# Tuning a nanobody against a Pseudoalteromonas histidine kinase

The nanobody covers a surface built mostly from loops, along with a few strand residues, where aromatic and aliphatic side chains lie among many acidic ones. This surface belongs to a histidine kinase from an unclassified Pseudoalteromonas, and the sequence may represent just one domain. All structures and binding effects here come from computation, not measurement.

Target: MKKIIFYSTFLGSCLNTVNATDLSTPEHLVTTNVGITSNYLWRGITQTDKKLGVSAGADYNHQSGFYAGTWLSNVDFNDDTDLELDMYSGYSTQIKGADVDFGYIYYGYQGGKDNHFSEAYIKVSFDGLNLGISTLVDSQWEDNFSELTYFEGNYTFELPKNLSFGLHAGFYDLNDARNYRDFGIALSHISGLSLMVTTLDGNQALEDELISISYNRSFDL

Starting nanobody: QVQLVESGGGLVQPGGSLRLSCAASRSISRILESGWYRQAPGKERESVASHTYSSRIEYADSVKGRFTISRDNAKNTVYLQMNSLKPEDTAVYYCTTLLFFDPKLSWGQGTQVTVSS

The predicted pose of the binder on its target:
Amino acid sequence: MKKIIFYSTFLGSCLNTVNATDLSTPEHLVTTNVGITSNYLWRGITQTDKKLGVSAGADYNHQSGFYAGTWLSNVDFNDDTDLELDMYSGYSTQIKGADVDFGYIYYGYQGGKDNHFSEAYIKVSFDGLNLGISTLVDSQWEDNFSELTYFEGNYTFELPKNLSFGLHAGFYDLNDARNYRDFGIALSHISGLSLMVTTLDGNQALEDELISISYNRSFDL
Amino acid sequence: QVQLVESGGGLVQPGGSLRLSCAASRSISRILESGWYRQAPGKERESVASHTYSSRIEYADSVKGRFTISRDNAKNTVYLQMNSLKPEDTAVYYCTTLLFFDPKLSWGQGTQVTVSS
């Protein structure tokens, strides 16, 4: 069976990317990752006020397709929130040549109040295409639960010299005039170096054009 | 719901200064936009100053150079520093806040500013 390596280019704090070049599949696989970025972008929005972000994570993958993991990073929302801690779990399987991943993620924050929320998601990968839907399940900021849903599509082209080129489009349905779309392009190298440029449209308070240079490494344990 | 409470209004002579404060009833995060509006008697409510998540700051032309909006994240408070006050600045001043995940714009009850000799 192939080893799946997950890279984070467009998907935010806790990401699975399909990389199926290794045919060895142990019953239990633990991986860790570390990263540094000039600008932590989540769904087209800076999470560090366009400043340095440092991240670390750990992932457990079982041969059956079950996974669980955690990820952390500094954040800056122009308030007293300073740390993000994510916890997630789910199941990944293959259906007619497509990888299907469905799971649950908890976004936790230190500092600030009423920042914590959880989403359920489904993601489908086929060749270079990755499609995803993530929807709000639980939050701490309101008595009335609101269904907020993010839709995304990513496409990755392999290039010579261990480079890849990525395209991203997203739509955040926030149920009113706050709705927005985000778009991005990325150039990545197998070493873990990447450059990303994004734009956001449809929400005047969030509209921006952003750049991010990142370096990420993953390690099998 | 977030409750906003303005303070710092009062009576002041032309050329004087006031600092308005807007405190939230609880700690808030992910502020999409904060703003100050004012309404003089018999006039429509008008925007005075705003501060967005992407760090854009805008002022009405009538107050530019005299008023400064700022935020103290540790105190969860938004300020409006008003210098060189004129009689035409007389109004009730309201603060507003819009959060990323909450669709409802929150308003304070307002604080009266009166500029007269």

Numbering runs sequentially along each chain rather than following an antibody scheme. Each mutant is compared with the parent sequence, meaning the best design so far, and every change is in the binder.

## 1. R30Y and L32R

Following R30Y and L32R, the binder is predicted to bind far less tightly. In the parent's CDR1, Arg30 packs against target Phe77 and hydrogen-bonds to Asp79 and Tyr109, while Leu32 rests on target Arg178, Ala205 and Leu206. The mutant cannot be placed reliably. An arginine beside target Arg178 may be repelled, but either change could be responsible.

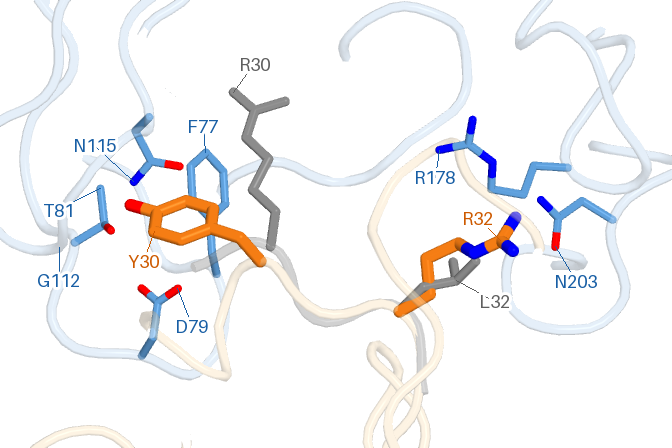
R30Y and L32R laid onto the parent's pose near target Phe77 and Arg178, with old side chains gray, new ones orange and target residues blue. These views use one predicted model apiece and draw its polar contacts as dashes; some don't hold up in repeat predictions, and the text doesn't count them.

## 2. R30S and S55G

R30S with S55G is a predicted loss for binding. Serine is probably too short to replace binder Arg30 against target Phe77, and glycine may loosen CDR2, where Ser55 only grazes the target. With no dependable model of the complex, both explanations are tentative.

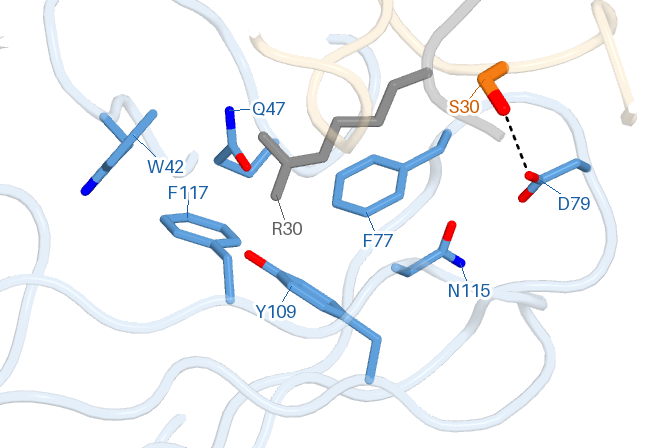
R30S beside target Phe77, Asp79 and Tyr109.

## 3. T52V and F100T

With T52V and F100T, computed binding deteriorates sharply. Binder Thr52 in CDR2 touches target Ala205, while Phe100 in CDR3 lies among target Ile45, Tyr172, Leu174, Tyr180 and Leu206. The mutant's position is uncertain. Small, polar threonine probably underfills that hydrophobic pocket, although the valine may contribute.

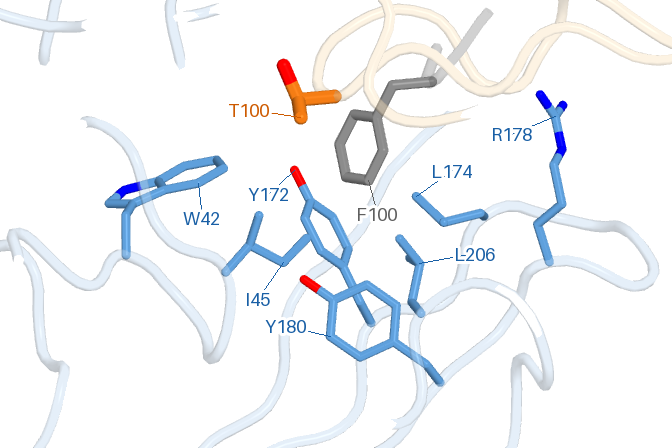
F100T among target Ile45, Tyr172, Leu174 and Tyr180.

## 4. F100M and F101L

In simulations, the F100M and F101L mutant is predicted to bind about as favorably as the parent sequence. Binder Met100 keeps target Ile45, Tyr172 and the backbone hydrogen bond to Arg178, but loses Leu174, Tyr180 and Leu206. Binder Leu101 retains target Phe117, Trp141 and Leu148 and adds Tyr172. Sizeable nonpolar groups seem able to replace the rings here, but neither change is kept.

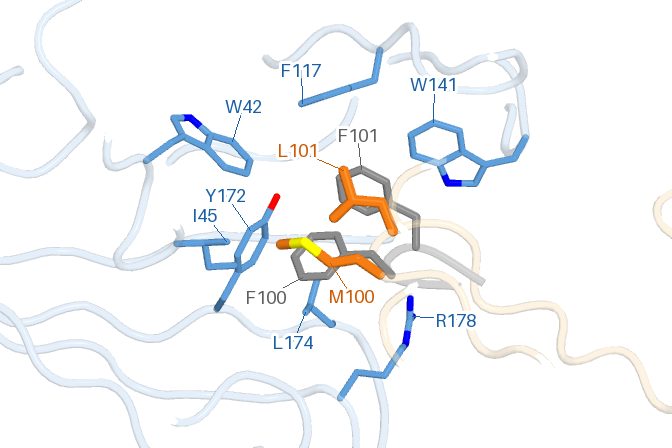
F100M and F101L near target Ile45, Phe117, Trp141 and Tyr172.

## 5. S29F and F100Y

After S29F and F100Y, the binder is expected to hold the target less tightly. Phenylalanine cannot reproduce the side-chain hydrogen bonding of CDR1 Ser29, which engages target Asp79, Thr81 and Asn115. Tyrosine brings a hydroxyl to the hydrophobic site of binder Phe100. No convincing arrangement emerges to distinguish their effects.

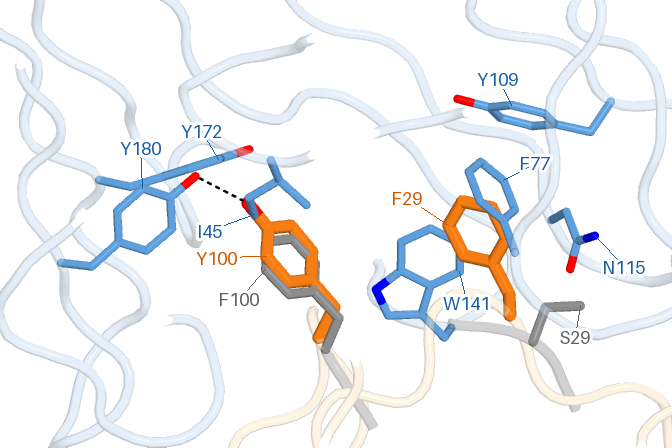
S29F and F100Y near target Phe77, Tyr109, Tyr172 and Tyr180.

## 6. S29W and L99D

S29W with L99D is a setback for modelled binding. Bulky tryptophan replaces the hydrogen-bonding binder Ser29, and aspartate puts a charge in CDR3, where Leu99 only brushes target Arg178. Crowding or a disturbed loop could be the cause, but the binding geometry is unresolved.

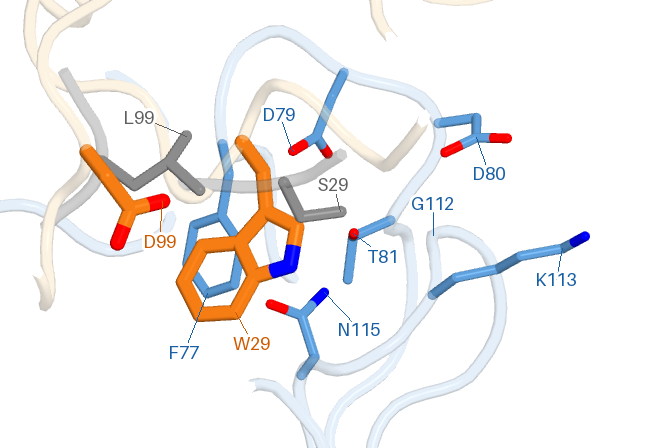
S29W and L99D laid onto the parent's pose, with target Phe77, Asp79, Thr81 and Asn115.

## 7. D102S

With D102S, predicted binding holds roughly steady. Asp102 in CDR3 makes little contact with target Arg178, and Ser102 hydrogen-bonds to it through the binder's backbone. The negative charge appears dispensable, but the parent sequence stays.

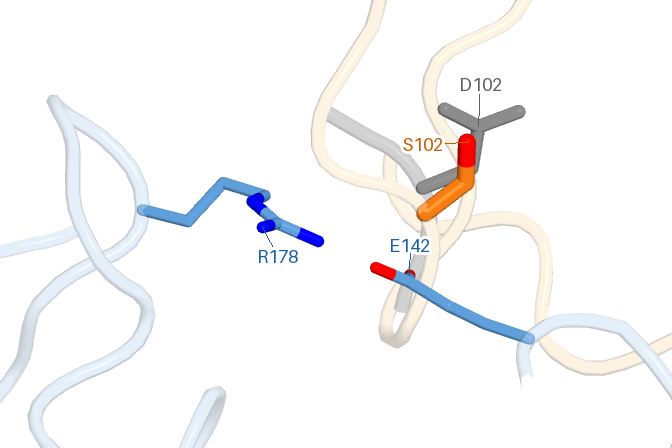
D102S beside target Glu142 and Arg178.

## 8. Y53T and S54H

The Y53T and S54H mutant is predicted to bind less favorably than its parent. In CDR2, Tyr53 packs against target Ile45 and Leu206 and hydrogen-bonds to the Thr46 backbone, while Ser54 bonds to the target's Ala205 backbone. Threonine may fall short and histidine may crowd the site, though no trustworthy model shows either.

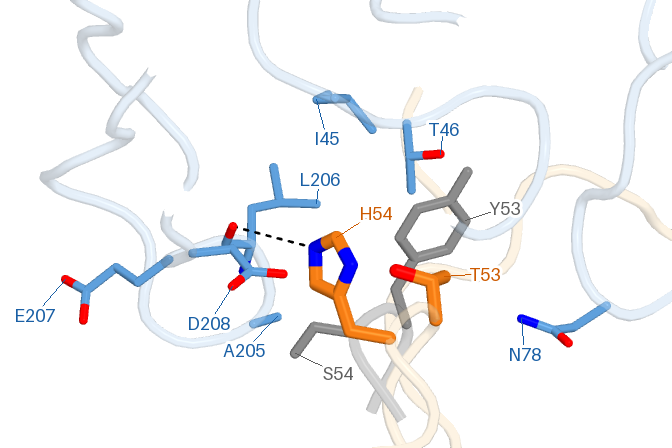
Y53T and S54H near target Ile45, Thr46, Ala205 and Leu206.

## 9. I28V and S54A

Following I28V and S54A, the binder is predicted to bind more tightly. CDR1 position 28 remains in marginal contact with target Asp79. Binder Ala54 forms a backbone-to-backbone hydrogen bond with target Ala205 and packs against Leu206. A methyl group may suit this spot, although neither change is tested alone. Both enter the parent sequence.

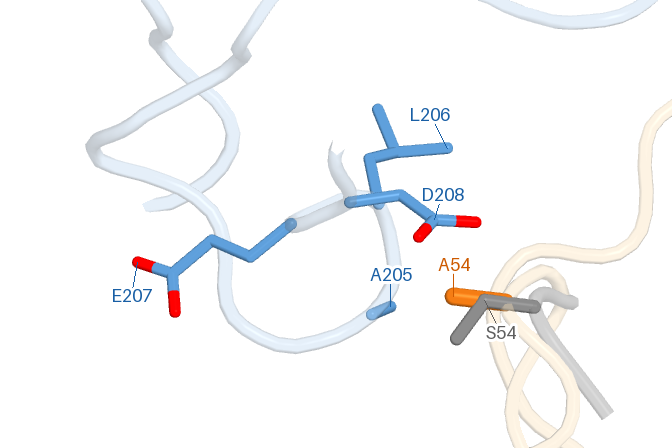
S54A beside target Ala205, Leu206 and Glu207.

## 10. R30I and S34N

R30I with S34N is a large gain for computed binding. Binder Ile30 keeps target Phe77 but gives up the hydrogen bond to Tyr109, and CDR1 position 34 has no lasting target contact before or after. Binder Ser27, Val28 and Ser29 gain contacts with target Lys113, Asp79 and Trp141, respectively. A compact hydrophobic residue may help CDR1 settle, but Asn34 could act indirectly. Both changes are carried forward.

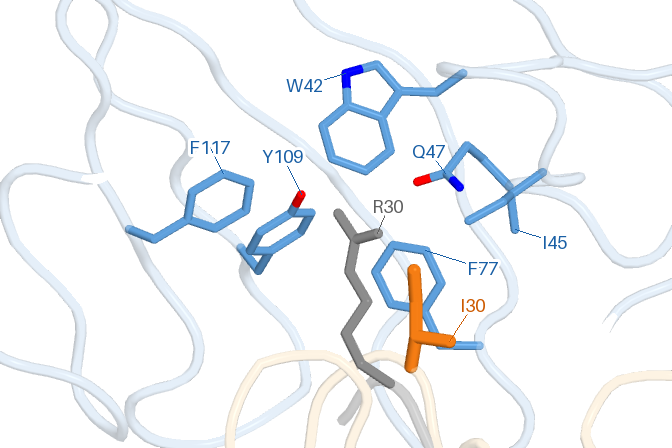
R30I near target Trp42, Phe77 and Tyr109.

## 11. Y53S and R56Y

With Y53S and R56Y, modelled binding falls steeply. Binder Tyr53 now spans target Ile45, Phe77 and Leu206. Arg56, also in CDR2, forms a salt bridge with target Asp208 and hydrogen-bonds to the Gln204 and Leu206 backbones. Removing both ring and charge probably costs this loop its hold, and the mutant's placement is unclear.

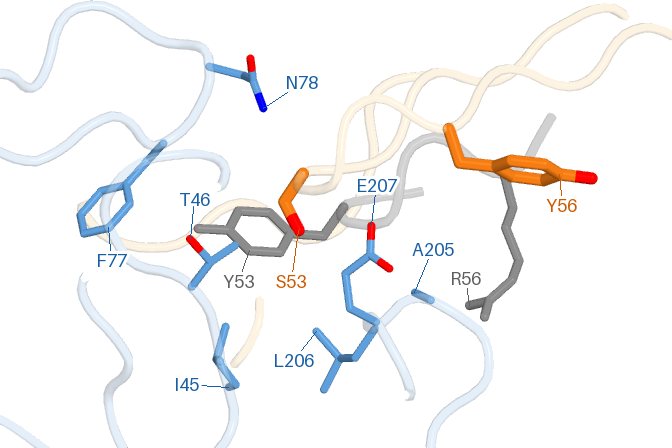
Y53S and R56Y near target Ile45, Phe77, Leu206 and Glu207.

## 12. Y53I

In simulations, the Y53I mutant is predicted to bind far less favorably than the parent sequence. Binder Ile53 retains only target Leu206, losing the packing against Ile45 and Phe77 and the hydrogen bonds to Thr46 and Ala205. Hydrophobicity alone seems insufficient. Tyrosine's reach and hydrogen bonding probably matter, which also fits the threonine and serine mutants.

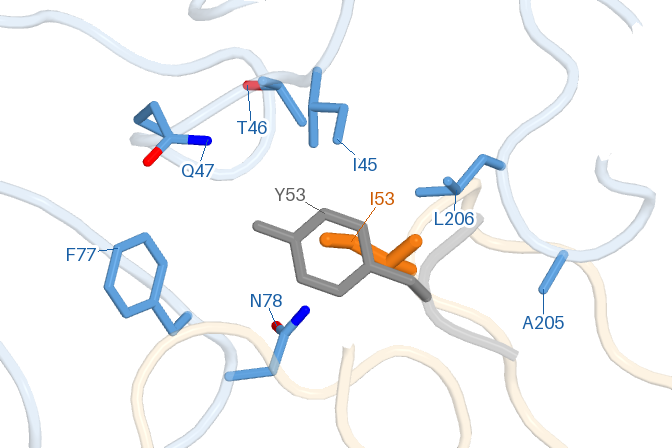
Y53I among target Ile45, Thr46, Phe77 and Leu206.

## 13. A54S and F101L

After A54S and F101L, the binder is expected to bind less tightly. Binder Ser54 adds hydrogen bonds to the target backbone, but Arg56 loses its salt bridge to target Asp208. Binder Leu101 keeps only target Phe117, losing Trp42, Trp141 and Leu148. Leucine was tolerated alongside Met100 in an earlier parent, so its effect may depend on context, or the serine may be responsible.

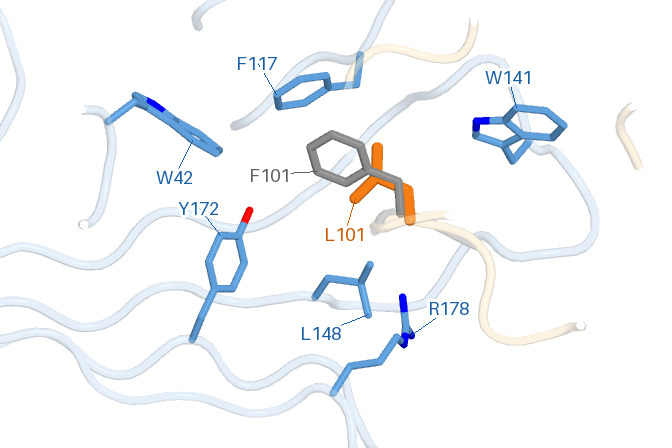
F101L near target Trp42, Phe117, Trp141 and Leu148.

## 14. L32I

L32I is a large predicted loss for binding. Binder Ile32 still touches target Ala205 and Leu206 but misses Arg178, and binder Tyr53 and Ala54 both lose their backbone hydrogen bonds to target Ala205. Branching closer to the backbone may displace CDR2, suggesting that shape matters even between isomers.

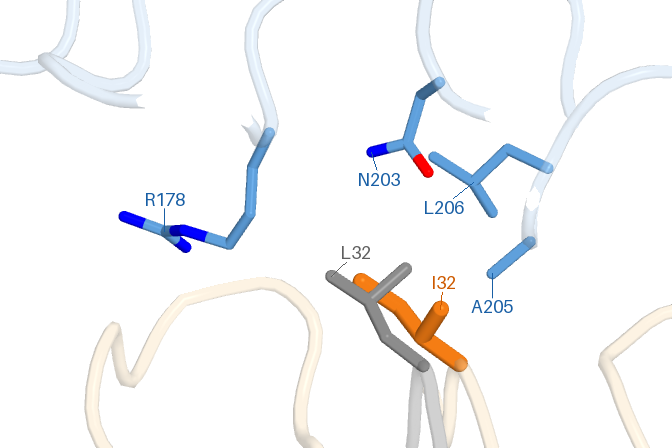
L32I beside target Arg178, Ala205 and Leu206.

## 15. S29F

With S29F, computed binding improves. Binder Ser29 now packs only against target Trp141, whereas Phe29 nestles among Trp42, Phe77, Tyr109, Phe117 and Trp141. Filling this aromatic pocket probably explains the gain. The earlier loss involving S29F may reflect its partner F100Y, or a parent that still carried Arg30. Phe29 joins the parent sequence.

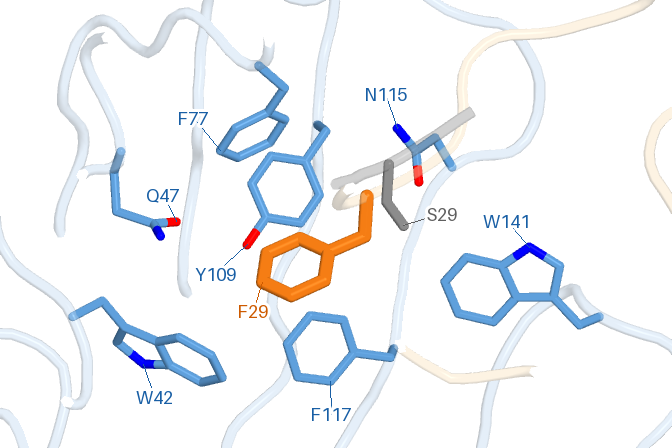
S29F among target Trp42, Phe77, Tyr109, Phe117 and Trp141.

## 16. R26L and R56S

The R26L and R56S mutant is predicted to bind less favorably than the parent sequence. CDR1 position 26 only skims the target with either residue. Binder Ser56, however, loses the salt bridge to target Asp208 and the bonds to the Gln204 and Leu206 backbones. That is the likelier cause, though the changes are not separated.

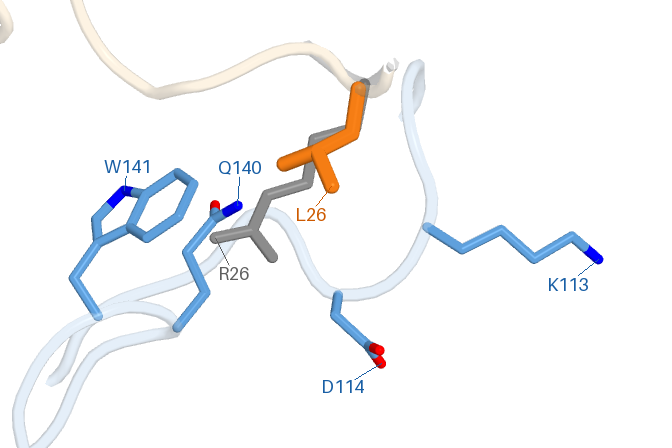
R26L near target Lys113, Asp114, Gln140 and Trp141.

## 17. F29H and I30Y

Following F29H and I30Y, the binder is predicted to bind far less tightly. Binder His29 keeps target Phe77, Tyr109 and Trp141 but loses Trp42 and Phe117. Binder Tyr30 trades target Ile45 for Trp42, Phe77 and a hydrogen bond to Gln47, while binder Phe100 loses target Trp42. Polar histidine may suit the pocket poorly, and tyrosine may crowd its neighbors.

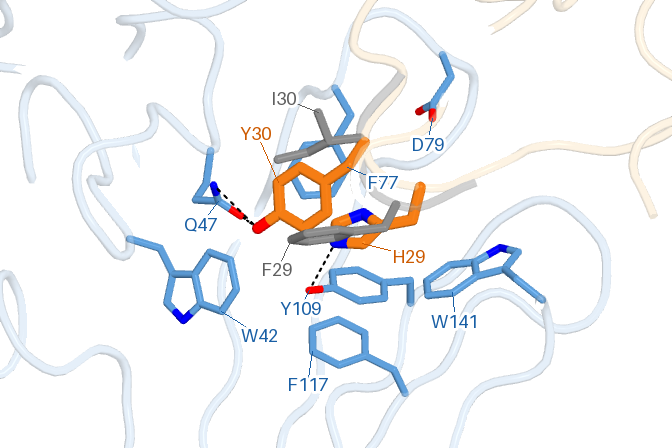
F29H and I30Y near target Trp42, Gln47, Phe77 and Phe117.

## What the target wants from a binder

The best design is mutant 15, carrying I28V, S29F, R30I, S34N and S54A. Its interface is modelled with confidence, and its predicted binding is far better than that of the starting nanobody.

Final nanobody: QVQLVESGGGLVQPGGSLRLSCAASRSVFIILENGWYRQAPGKERESVASHTYASRIEYADSVKGRFTISRDNAKNTVYLQMNSLKPEDTAVYYCTTLLFFDPKLSWGQGTQVTVSS

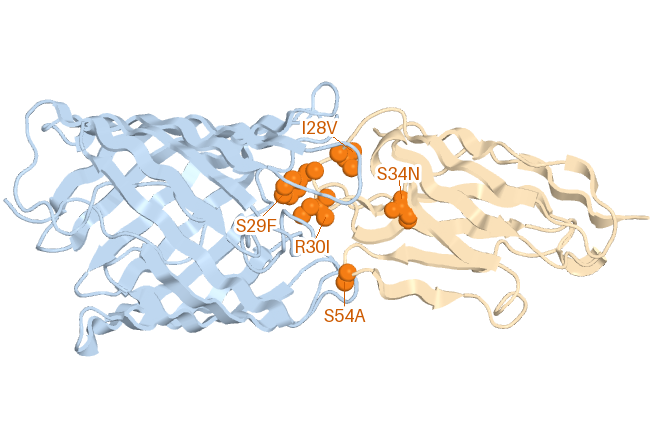
The final complex, with the target pale blue, the binder pale orange and the changed side chains as orange spheres.

In CDR1, the predictions favor Phe29 in the target's aromatic pocket, a compact hydrophobic neighbor such as Ile30, and Leu32 against target Arg178, Ala205 and Leu206. In CDR2, they favor Tyr53 for packing and hydrogen bonding, small Ala54, and positively charged Arg56 facing target Asp208. In CDR3, they favor sizeable nonpolar side chains at 100 and 101, while position 102 tolerates losing its charge. Support for positions 30, 54, 56, 100 and 101 comes from paired changes and is less certain.

The clearest choices to avoid, according to the predictions, are isoleucine at binder positions 32 and 53. More tentatively, they discourage histidine at 29, tyrosine at 30, threonine or tyrosine at 100, and removing the charge at 56.